# A Nanobody on the BrnT Toxin: Reading the Interface Edit by Edit

Our target is a BrnT family toxin from Pseudomonadota, and the sequence may be one domain of it. BrnT proteins are the toxin halves of bacterial toxin–antitoxin pairs.

Target sequence: MKIEYDQNKREKTLLERGIDFARASEIFAGMHFTAEDCRQDYGEIRKITVGKLDARIVVMVWTPRGNGRRIISMRKANEREIKRFEKYLG

The binder is a nanobody, a single antibody domain of 118 residues, numbered here straight along the chain.

Starting binder: QVQLQESGGGLVQAGGSLRLSCAASGYDISDAAVGWYRQAPGKEREFVAAISRKGSTYYADSVKGRFTISRDNAKNTVYLQMNSLKPEDTAVYYCAAYFAYRRGQMYWGQGTQVTVSS

A model of the two together, with the target as the first chain:
């Protein structure tokens, strides 16, 4: 599976949040939950994945790109999301 | 215009310490997320450490416990204290700053060489 991203946005997210888009495959390889973003009938397909990176729950937005996945954003889960998902993500 | 100038690089023996400085001019660094990247010959540039606007710090796994990033907003400067240096820390170190209110642009310094001998 190929992981794609905007390099400038990757570097910005590392500086602001300490989270690296290049490590998305580790999140997909572990326990995770994915939902489709169906708000747009005519726009791009977007997916939201909740998983773990370095024992932290993270929320990742991405879109399919052929045989790969393009990472749009990544952030730490907020407190409500942690409480919702922590028992399922182990 | 934003300018970032790194200093403090040099040659040091393994186990030694260096402190890198990143002095900003043209803008108030307190409004930026600032960090350090490094690039060794033949390798891709890699993240080292960052400090957010709010003071949260982040480190690459390879430097945790050895490197400390800090900022001095009065001097418009960010520091990287590098302790317990190893030959694999040898690289050109670049300061980077991201100002959210400037259309999401990153600004980069010219780099400072750090060489760690065995």
């Amino acid at each position: 599976m190929k992981i794609e991203y905007d390099q400038n946005k990757r570097e910005k997210t590392l500086l602001e949040r300490g989270i690296d888009f290049a490590r998305a495959s580790e999140i997909f390889a572990g326990m995770h939950f994915t939902a489709e973003d169906c708000r747009q009938d005519y726009g791009e397909i977007r997916k939201i994945t909740v998983g773990k990176l370095d024992a932290r729950i993270v929320v990742m937005v991405w879109t399919p790109r052929g045989n790969g996945r393009r990472i749009i954003s990544m952030r730490k889960a907020n407190e409500r999301e942690i409480k919702r998902f922590e028992k399922y993500l182990g | 215009q934003v300018q970032l100038q790194e200093s403090g690089g040099g040659l040091v023996q393994a186990g030694g310490s260096l402190r890198l400085s990143c002095a900003a001019s043209g803008y108030d660094i307190s409004d930026a997320a600032v960090g350090w990247y490094r690039q060794a010959p033949g390798k891709e540039r890699e993240f080292v450490a960052a400090i957010s606007r709010k003071g949260s710090t982040y480190y690459a796994d390879s430097v945790k416990g050895r490197f400390t990033i800090s900022r001095d907003n009065a001097k418009n400067t960010v520091y990287l204290q590098m302790n317990s240096l190893k030959p694999e820390d040898t690289a050109v170190y670049y300061c980077a700053a991201y100002f959210a209110y400037r259309r999401g642009q990153m600004y980069w310094g010219q780099g400072t060489q750090v060489t760690v001998s065995s």

Every structure here is a model, and each effect on binding comes from a computed interface score, not from an experiment.

The site is a short stretch of the target: E11, K12, L14, L15, E16 and R17 in helices, then G18 in a loop. So there is a greasy patch, L14 and L15, with charges of both signs around it.

In the starting model, binder A33, A50, Y37 and M106 gather on target L15, and F47 rests on L14. Y37 also hydrogen-bonds to the backbone of E11, R45 forms a salt bridge with E11, and W108 and M106 lie against that same residue. Y98 covers K12 and E16, while Y58 reaches R17 and G18. Each variant changes the best design so far, which I'll call the working design.

## 1. A33M + Y98N + M106Y

Three edits land together. A33, in CDR1, sits on target L15 and E16. Y98 and M106, both in CDR3, cover K12 with E16 and E11 with L15.

After A33M + Y98N + M106Y, the binder is predicted to lose affinity relative to the working design, which stays as it was. The model doesn't settle where the new side chains go. Trading aromatic Y98 for small, polar asparagine may cost contact, but the three effects can't be separated.

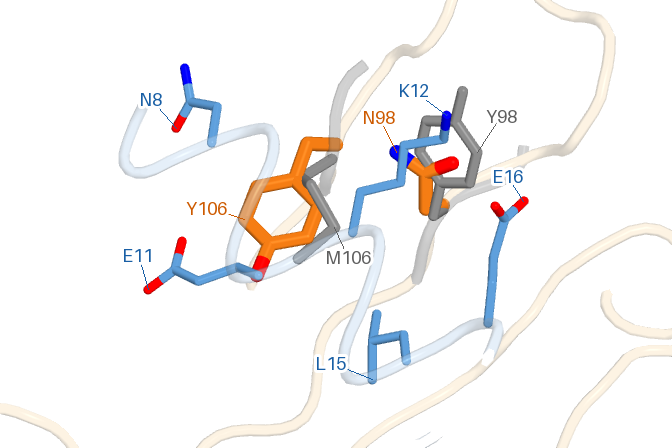
Y98N and M106Y in close-up, old side chains gray and new ones orange, with target residues N8, E11, K12, L15 and E16 in blue. Dashes in these pictures mark polar contacts in a single prediction; only those that persist from model to model count as bonds in the text.

## 2. M106I

Now position 106 alone. The methionine lies against target E11 and L15, and isoleucine is also hydrophobic, but branched and shorter.

Swap in M106I and the binder ends up weaker, by prediction, so the methionine stays. The new contacts are uncertain. Perhaps the stiffer side chain fits this surface less well.

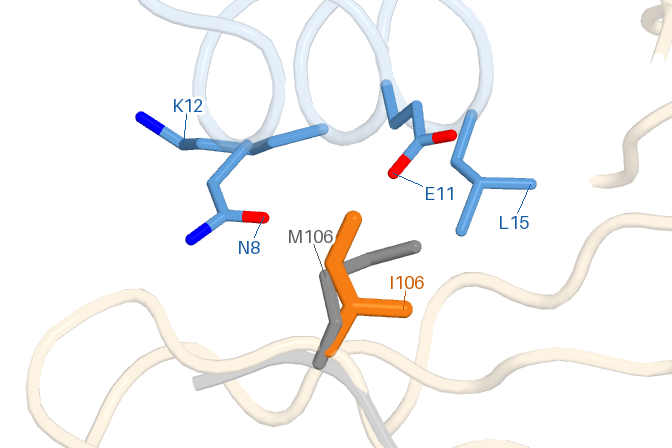
M106I in close-up, with target residues N8, E11, K12 and L15.

## 3. A50K + S52T + Y98S

Two edits fall in CDR2 and one in CDR3. A50 rests on target L15, S52 just grazes E16, and Y98 covers K12 and E16.

The status of A50K + S52T + Y98S: predicted affinity is diminished, and the working design is unchanged. No reliable placement emerges for the new residues. A charged lysine facing greasy L15 is a plausible problem, as is the loss of the Y98 ring, but the bundle doesn't say which matters.

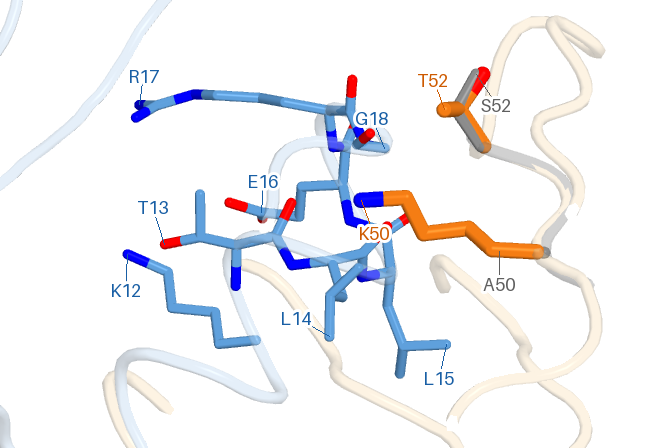
A50K and S52T in close-up, with target residues K12, T13, L14, L15, E16, R17 and G18.

## 4. Y58N

Y58, at the far end of CDR2, lays its ring over target R17 and G18. Asparagine is smaller and has no ring.

For the binder carrying Y58N, association with the target is predicted to be disfavored, and Y58 is kept. The asparagine's own contacts are unclear. The likely reason is lost aromatic surface over R17 and G18.

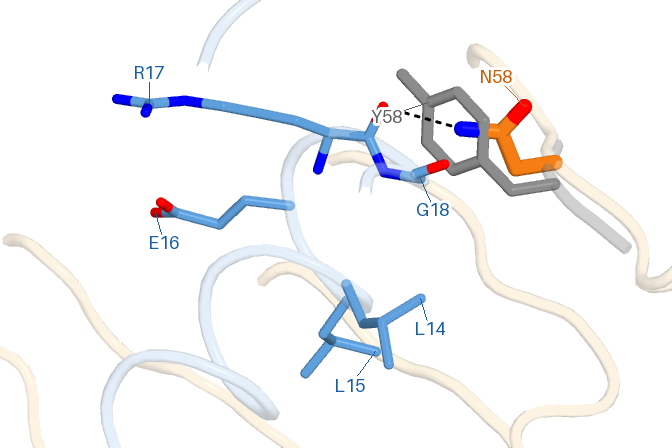
Y58N in close-up, with target residues L14, L15, E16, R17 and G18.

## 5. A33G

Back to CDR1, this time with a single edit. A33 touches target L15 and E16 through one methyl group, and glycine removes it.

The A33G variant probably binds less strongly, so the alanine remains. The model is unsure of the local arrangement, but losing that small hydrophobic contact, along with some backbone restraint, would fit.

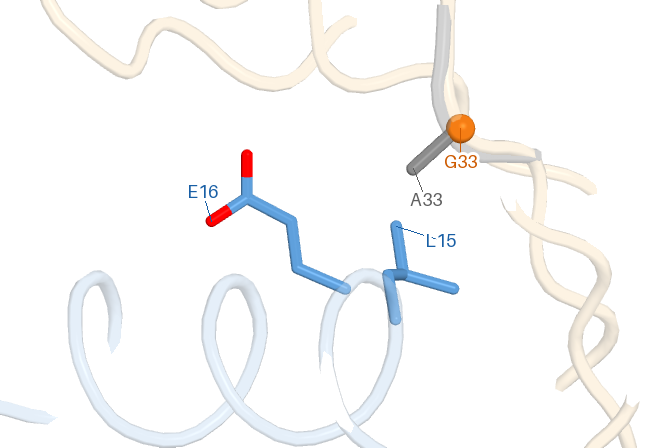
A33G in close-up, with target residues L15 and E16.

## 6. Y58F + A100P + G104D

Y58 covers target R17 and G18. In CDR3, A100 only brushes E16, and G104 has no lasting contact with the target.

After Y58F + A100P + G104D, the binder is predicted to gain affinity, and all three edits carry forward. F58 now covers E16 as well as R17 and G18. D104 forms a salt bridge with K12, and its backbone hydrogen-bonds to K12 too. P100 still only brushes E16, while the binder's unedited R53 picks up a salt bridge with E16. An acid facing target lysine is sensible chemistry, though the gain belongs to the trio.

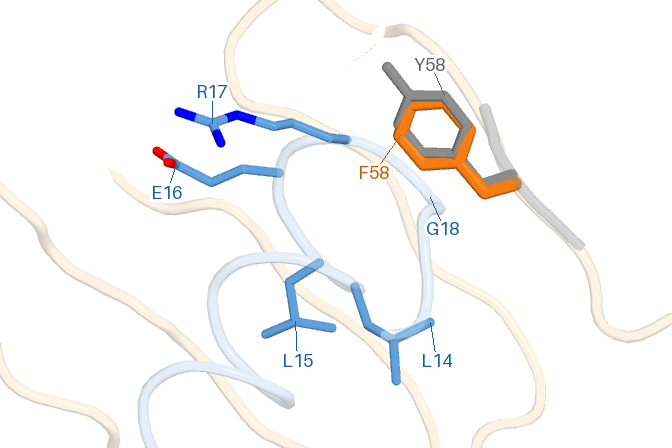
Y58F in close-up, with target residues L14, L15, E16, R17 and G18.

## 7. K54G

K54 sits in CDR2 beside R53, with no steady contact to the target. Glycine removes the whole side chain and its positive charge.

Swap in K54G and the binder ends up weaker, by prediction, so K54 stays. Contacts don't explain this one. A looser CDR2 loop is possible, but that is a guess.

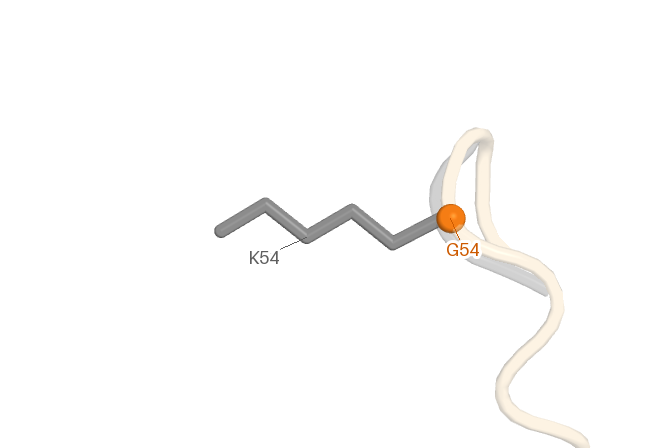
K54G in close-up; no target residue is close enough to be drawn.

## 8. A33H

Position 33 again, where alanine lies against target L15 and E16. Histidine is much larger, and polar.

The status of A33H: predicted affinity is greatly diminished, and alanine holds its place. The histidine's position isn't resolved with any confidence. Its bulk probably doesn't suit a spot that a methyl group fills.

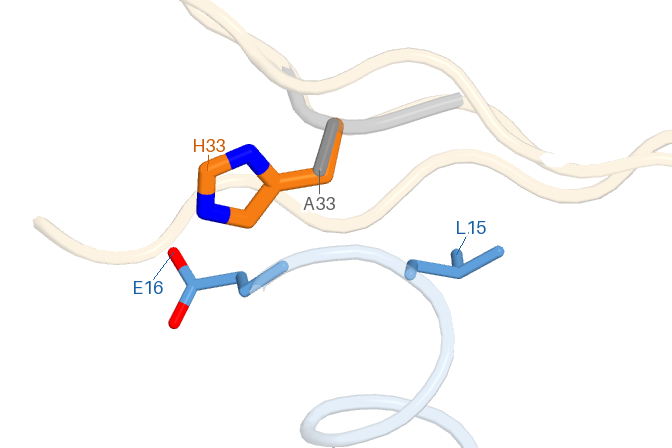
A33H in close-up, with target residues L15 and E16.

## 9. S52N

S52, in CDR2, makes only slight contact with target L15 and E16. Asparagine is longer and carries an amide.

For the binder carrying S52N, association with the target is predicted to be favored over the working design, so N52 is adopted. Its side chain now hydrogen-bonds to the backbone of E16 and lies against that residue. The longer, polar side chain likely reaches what serine could not.

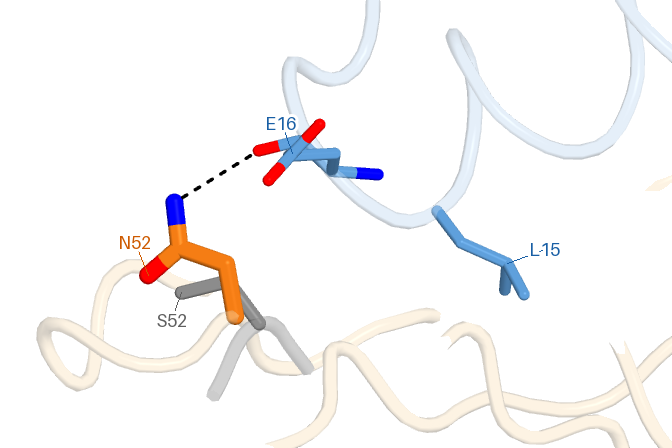
S52N in close-up, with target residues L15 and E16.

## 10. M106I

This edit returns in a changed setting. M106 now touches target K12 as well as E11 and L15.

The M106I variant probably binds about as strongly as the working design, which keeps its methionine. I106 covers the same three residues, perhaps because both side chains are hydrophobic. Yet the model also loses Y37's hydrogen bond to the E11 backbone, R45's salt bridge with E11 and D104's backbone hydrogen bond to K12. Those losses leave the parity only partly explained.

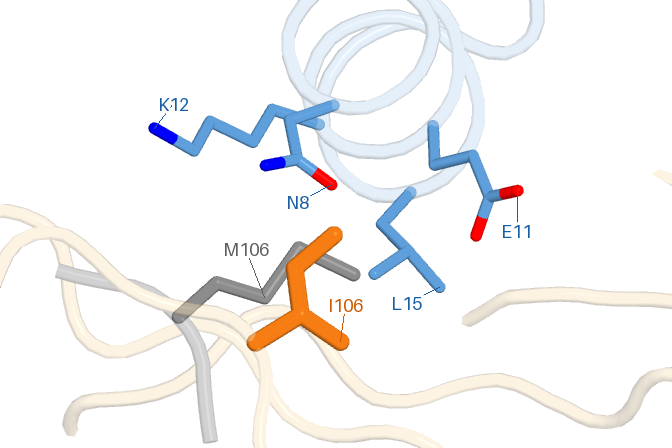
M106I in close-up, with target residues N8, E11, K12 and L15.

## 11. Y101D + Q105K + M106I

All three edits are in CDR3. Y101 and Q105 have no steady contact with the target, while M106 covers E11, K12 and L15.

After Y101D + Q105K + M106I, predicted affinity is on par with the working design, and none of the edits is carried forward. I106 keeps its three neighbors, D101 touches nothing steadily, and K105 only grazes K12, a like charge. Elsewhere, Y37 gains a hydrogen bond to E11, but R45's salt bridge and W108's contact there disappear. Gains and losses may simply cancel.

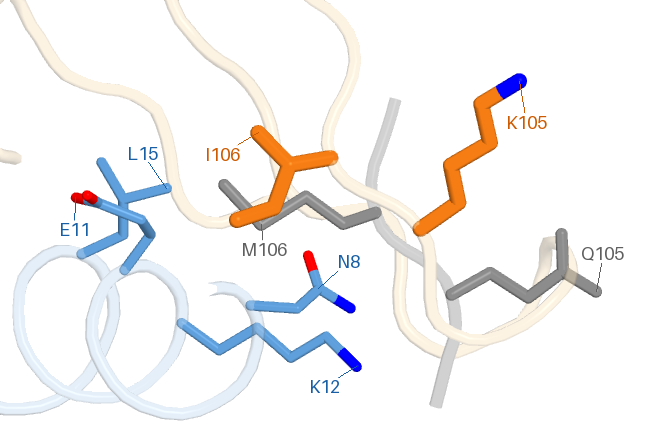
M106I and Q105K in close-up, with target residues N8, E11, K12 and L15.

## 12. A97L

A97 opens CDR3 and barely meets target L15. Leucine is also hydrophobic, but considerably larger.

Swap in A97L and the binder ends up far weaker, by prediction, so A97 stays. The contact with L15 is as slight as before, so it can't explain the drop. The extra bulk may crowd the nanobody itself.

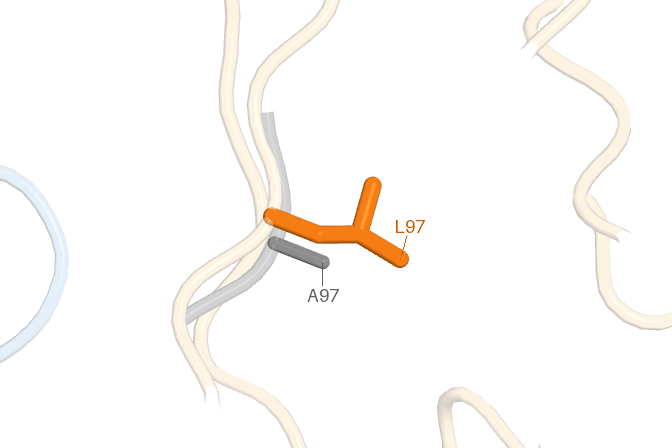
A97L in close-up; no target residue is close enough to be drawn.

## 13. G35P

G35, at the end of CDR1, lightly touches target L15. Proline brings a rigid ring into the backbone.

The status of G35P: predicted affinity is greatly diminished, and glycine is retained. The new contacts are uncertain, but proline's rigidity may disturb the binder's own fold here.

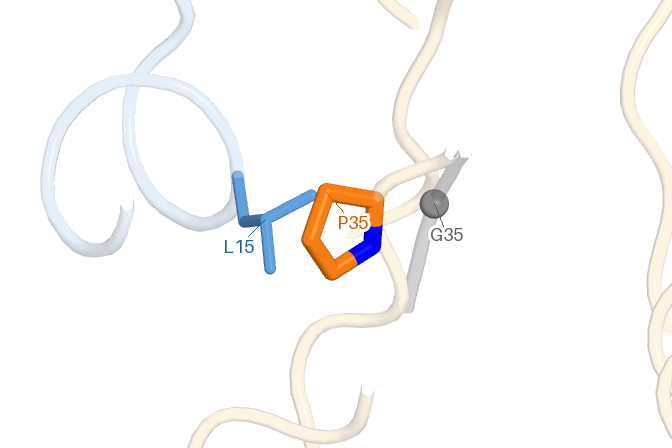
G35P in close-up, with target residue L15.

## 14. R103G

R103 is in CDR3, next to D104, and has no steady contact with the target. Glycine removes its long, positively charged side chain.

For the binder carrying R103G, association with the target is predicted to be favored, and G103 joins the working design. It makes no steady contact either, so the contacts give no reason. Perhaps one less positive charge helps beside D104, which pairs with target K12.

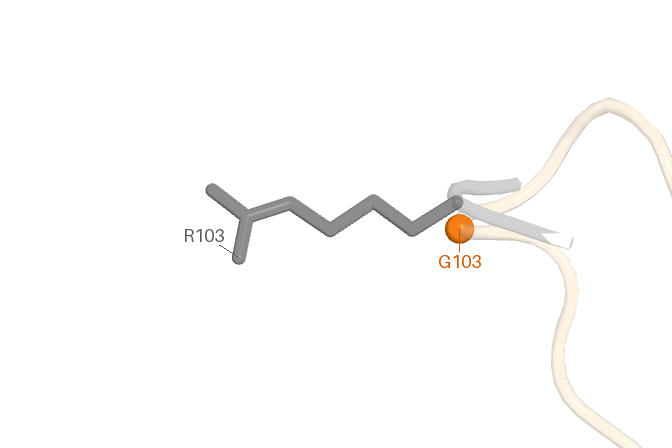
R103G in close-up; no target residue is close enough to be drawn.

## 15. P100R

P100, in CDR3, brushes target E16. Arginine offers that acid a positive partner.

The P100R variant probably binds far less strongly, so proline stays. R100 does form a salt bridge with E16, but it also sits near R17, a like charge, and D104's backbone hydrogen bond to K12 is lost. Those costs may outweigh the new pairing.

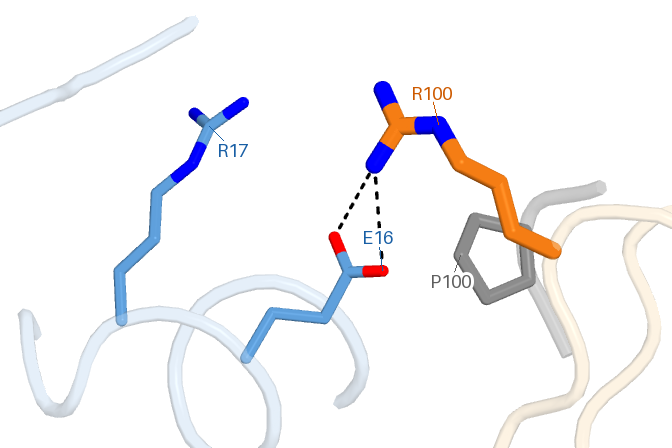
P100R in close-up, with target residues E16 and R17.

## 16. N52F + Y98F + P100W

N52 hydrogen-bonds to the backbone of target E16, Y98 covers K12 and E16, and P100 brushes E16. All three become large aromatics.

After N52F + Y98F + P100W, the binder is predicted to lose a great deal of affinity, and the working design stands. The new side chains have no dependable placement. Phenylalanine can't make N52's side-chain hydrogen bond, which may contribute, but no single edit can be blamed.

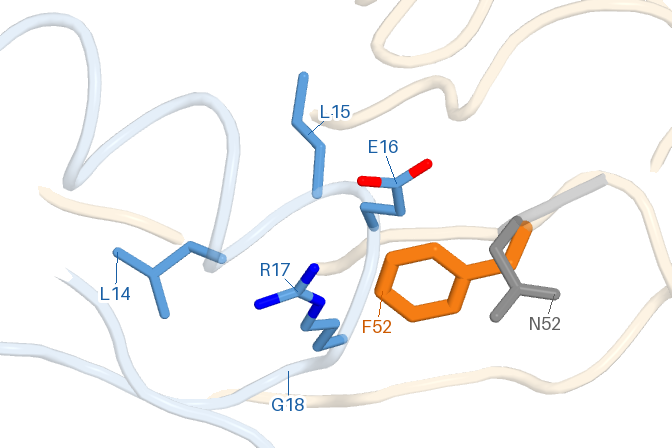
N52F in close-up, with target residues L14, L15, E16, R17 and G18.

## Where the design ends up

The best design carries Y58F, A100P, G104D, S52N and R103G, and is predicted to bind far more strongly than the start. Confidence in its modelled interface is moderate.

Final binder: QVQLQESGGGLVQAGGSLRLSCAASGYDISDAAVGWYRQAPGKEREFVAAINRKGSTFYADSVKGRFTISRDNAKNTVYLQMNSLKPEDTAVYYCAAYFPYRGDQMYWGQGTQVTVSS

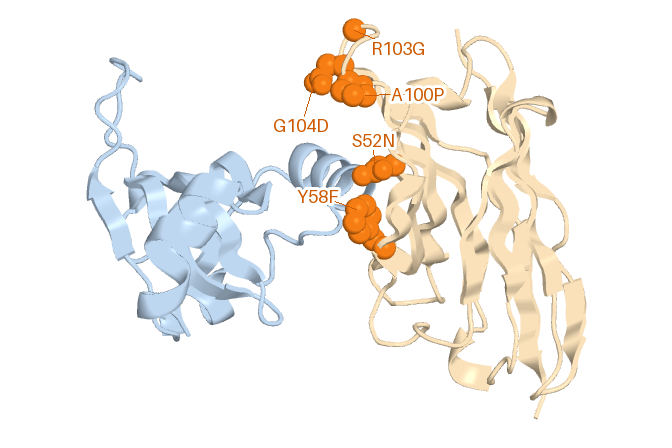
The whole final complex, target pale blue and binder pale orange, with side chains that differ from the start as orange spheres.

## What this target wants from a binder

The predictions favor a compact, hydrophobic center over target L14 and L15. Position 33 wants alanine: glycine and histidine each lose alone. A50 and F47 line the same patch, though neither is tested alone. At 106, a hydrophobic side chain is favored; methionine beats isoleucine in the starting design and merely ties with it later.

Around that center, charge and polarity should match. R45 and R53 pair with acids E11 and E16, and D104 pairs with K12, though D104 arrives in a bundle. N52 suits the E16 backbone, with a clean gain over serine. Position 58 wants an aromatic ring over R17 and G18, since asparagine loses there. Y98 appears useful, but is only ever changed alongside other residues.

What to avoid is bulk at A97, proline at G35 and arginine at P100, where one new salt bridge doesn't rescue the binder. K54 and R103 are reminders that residues without steady target contact can still shift the prediction, for reasons the contacts don't show.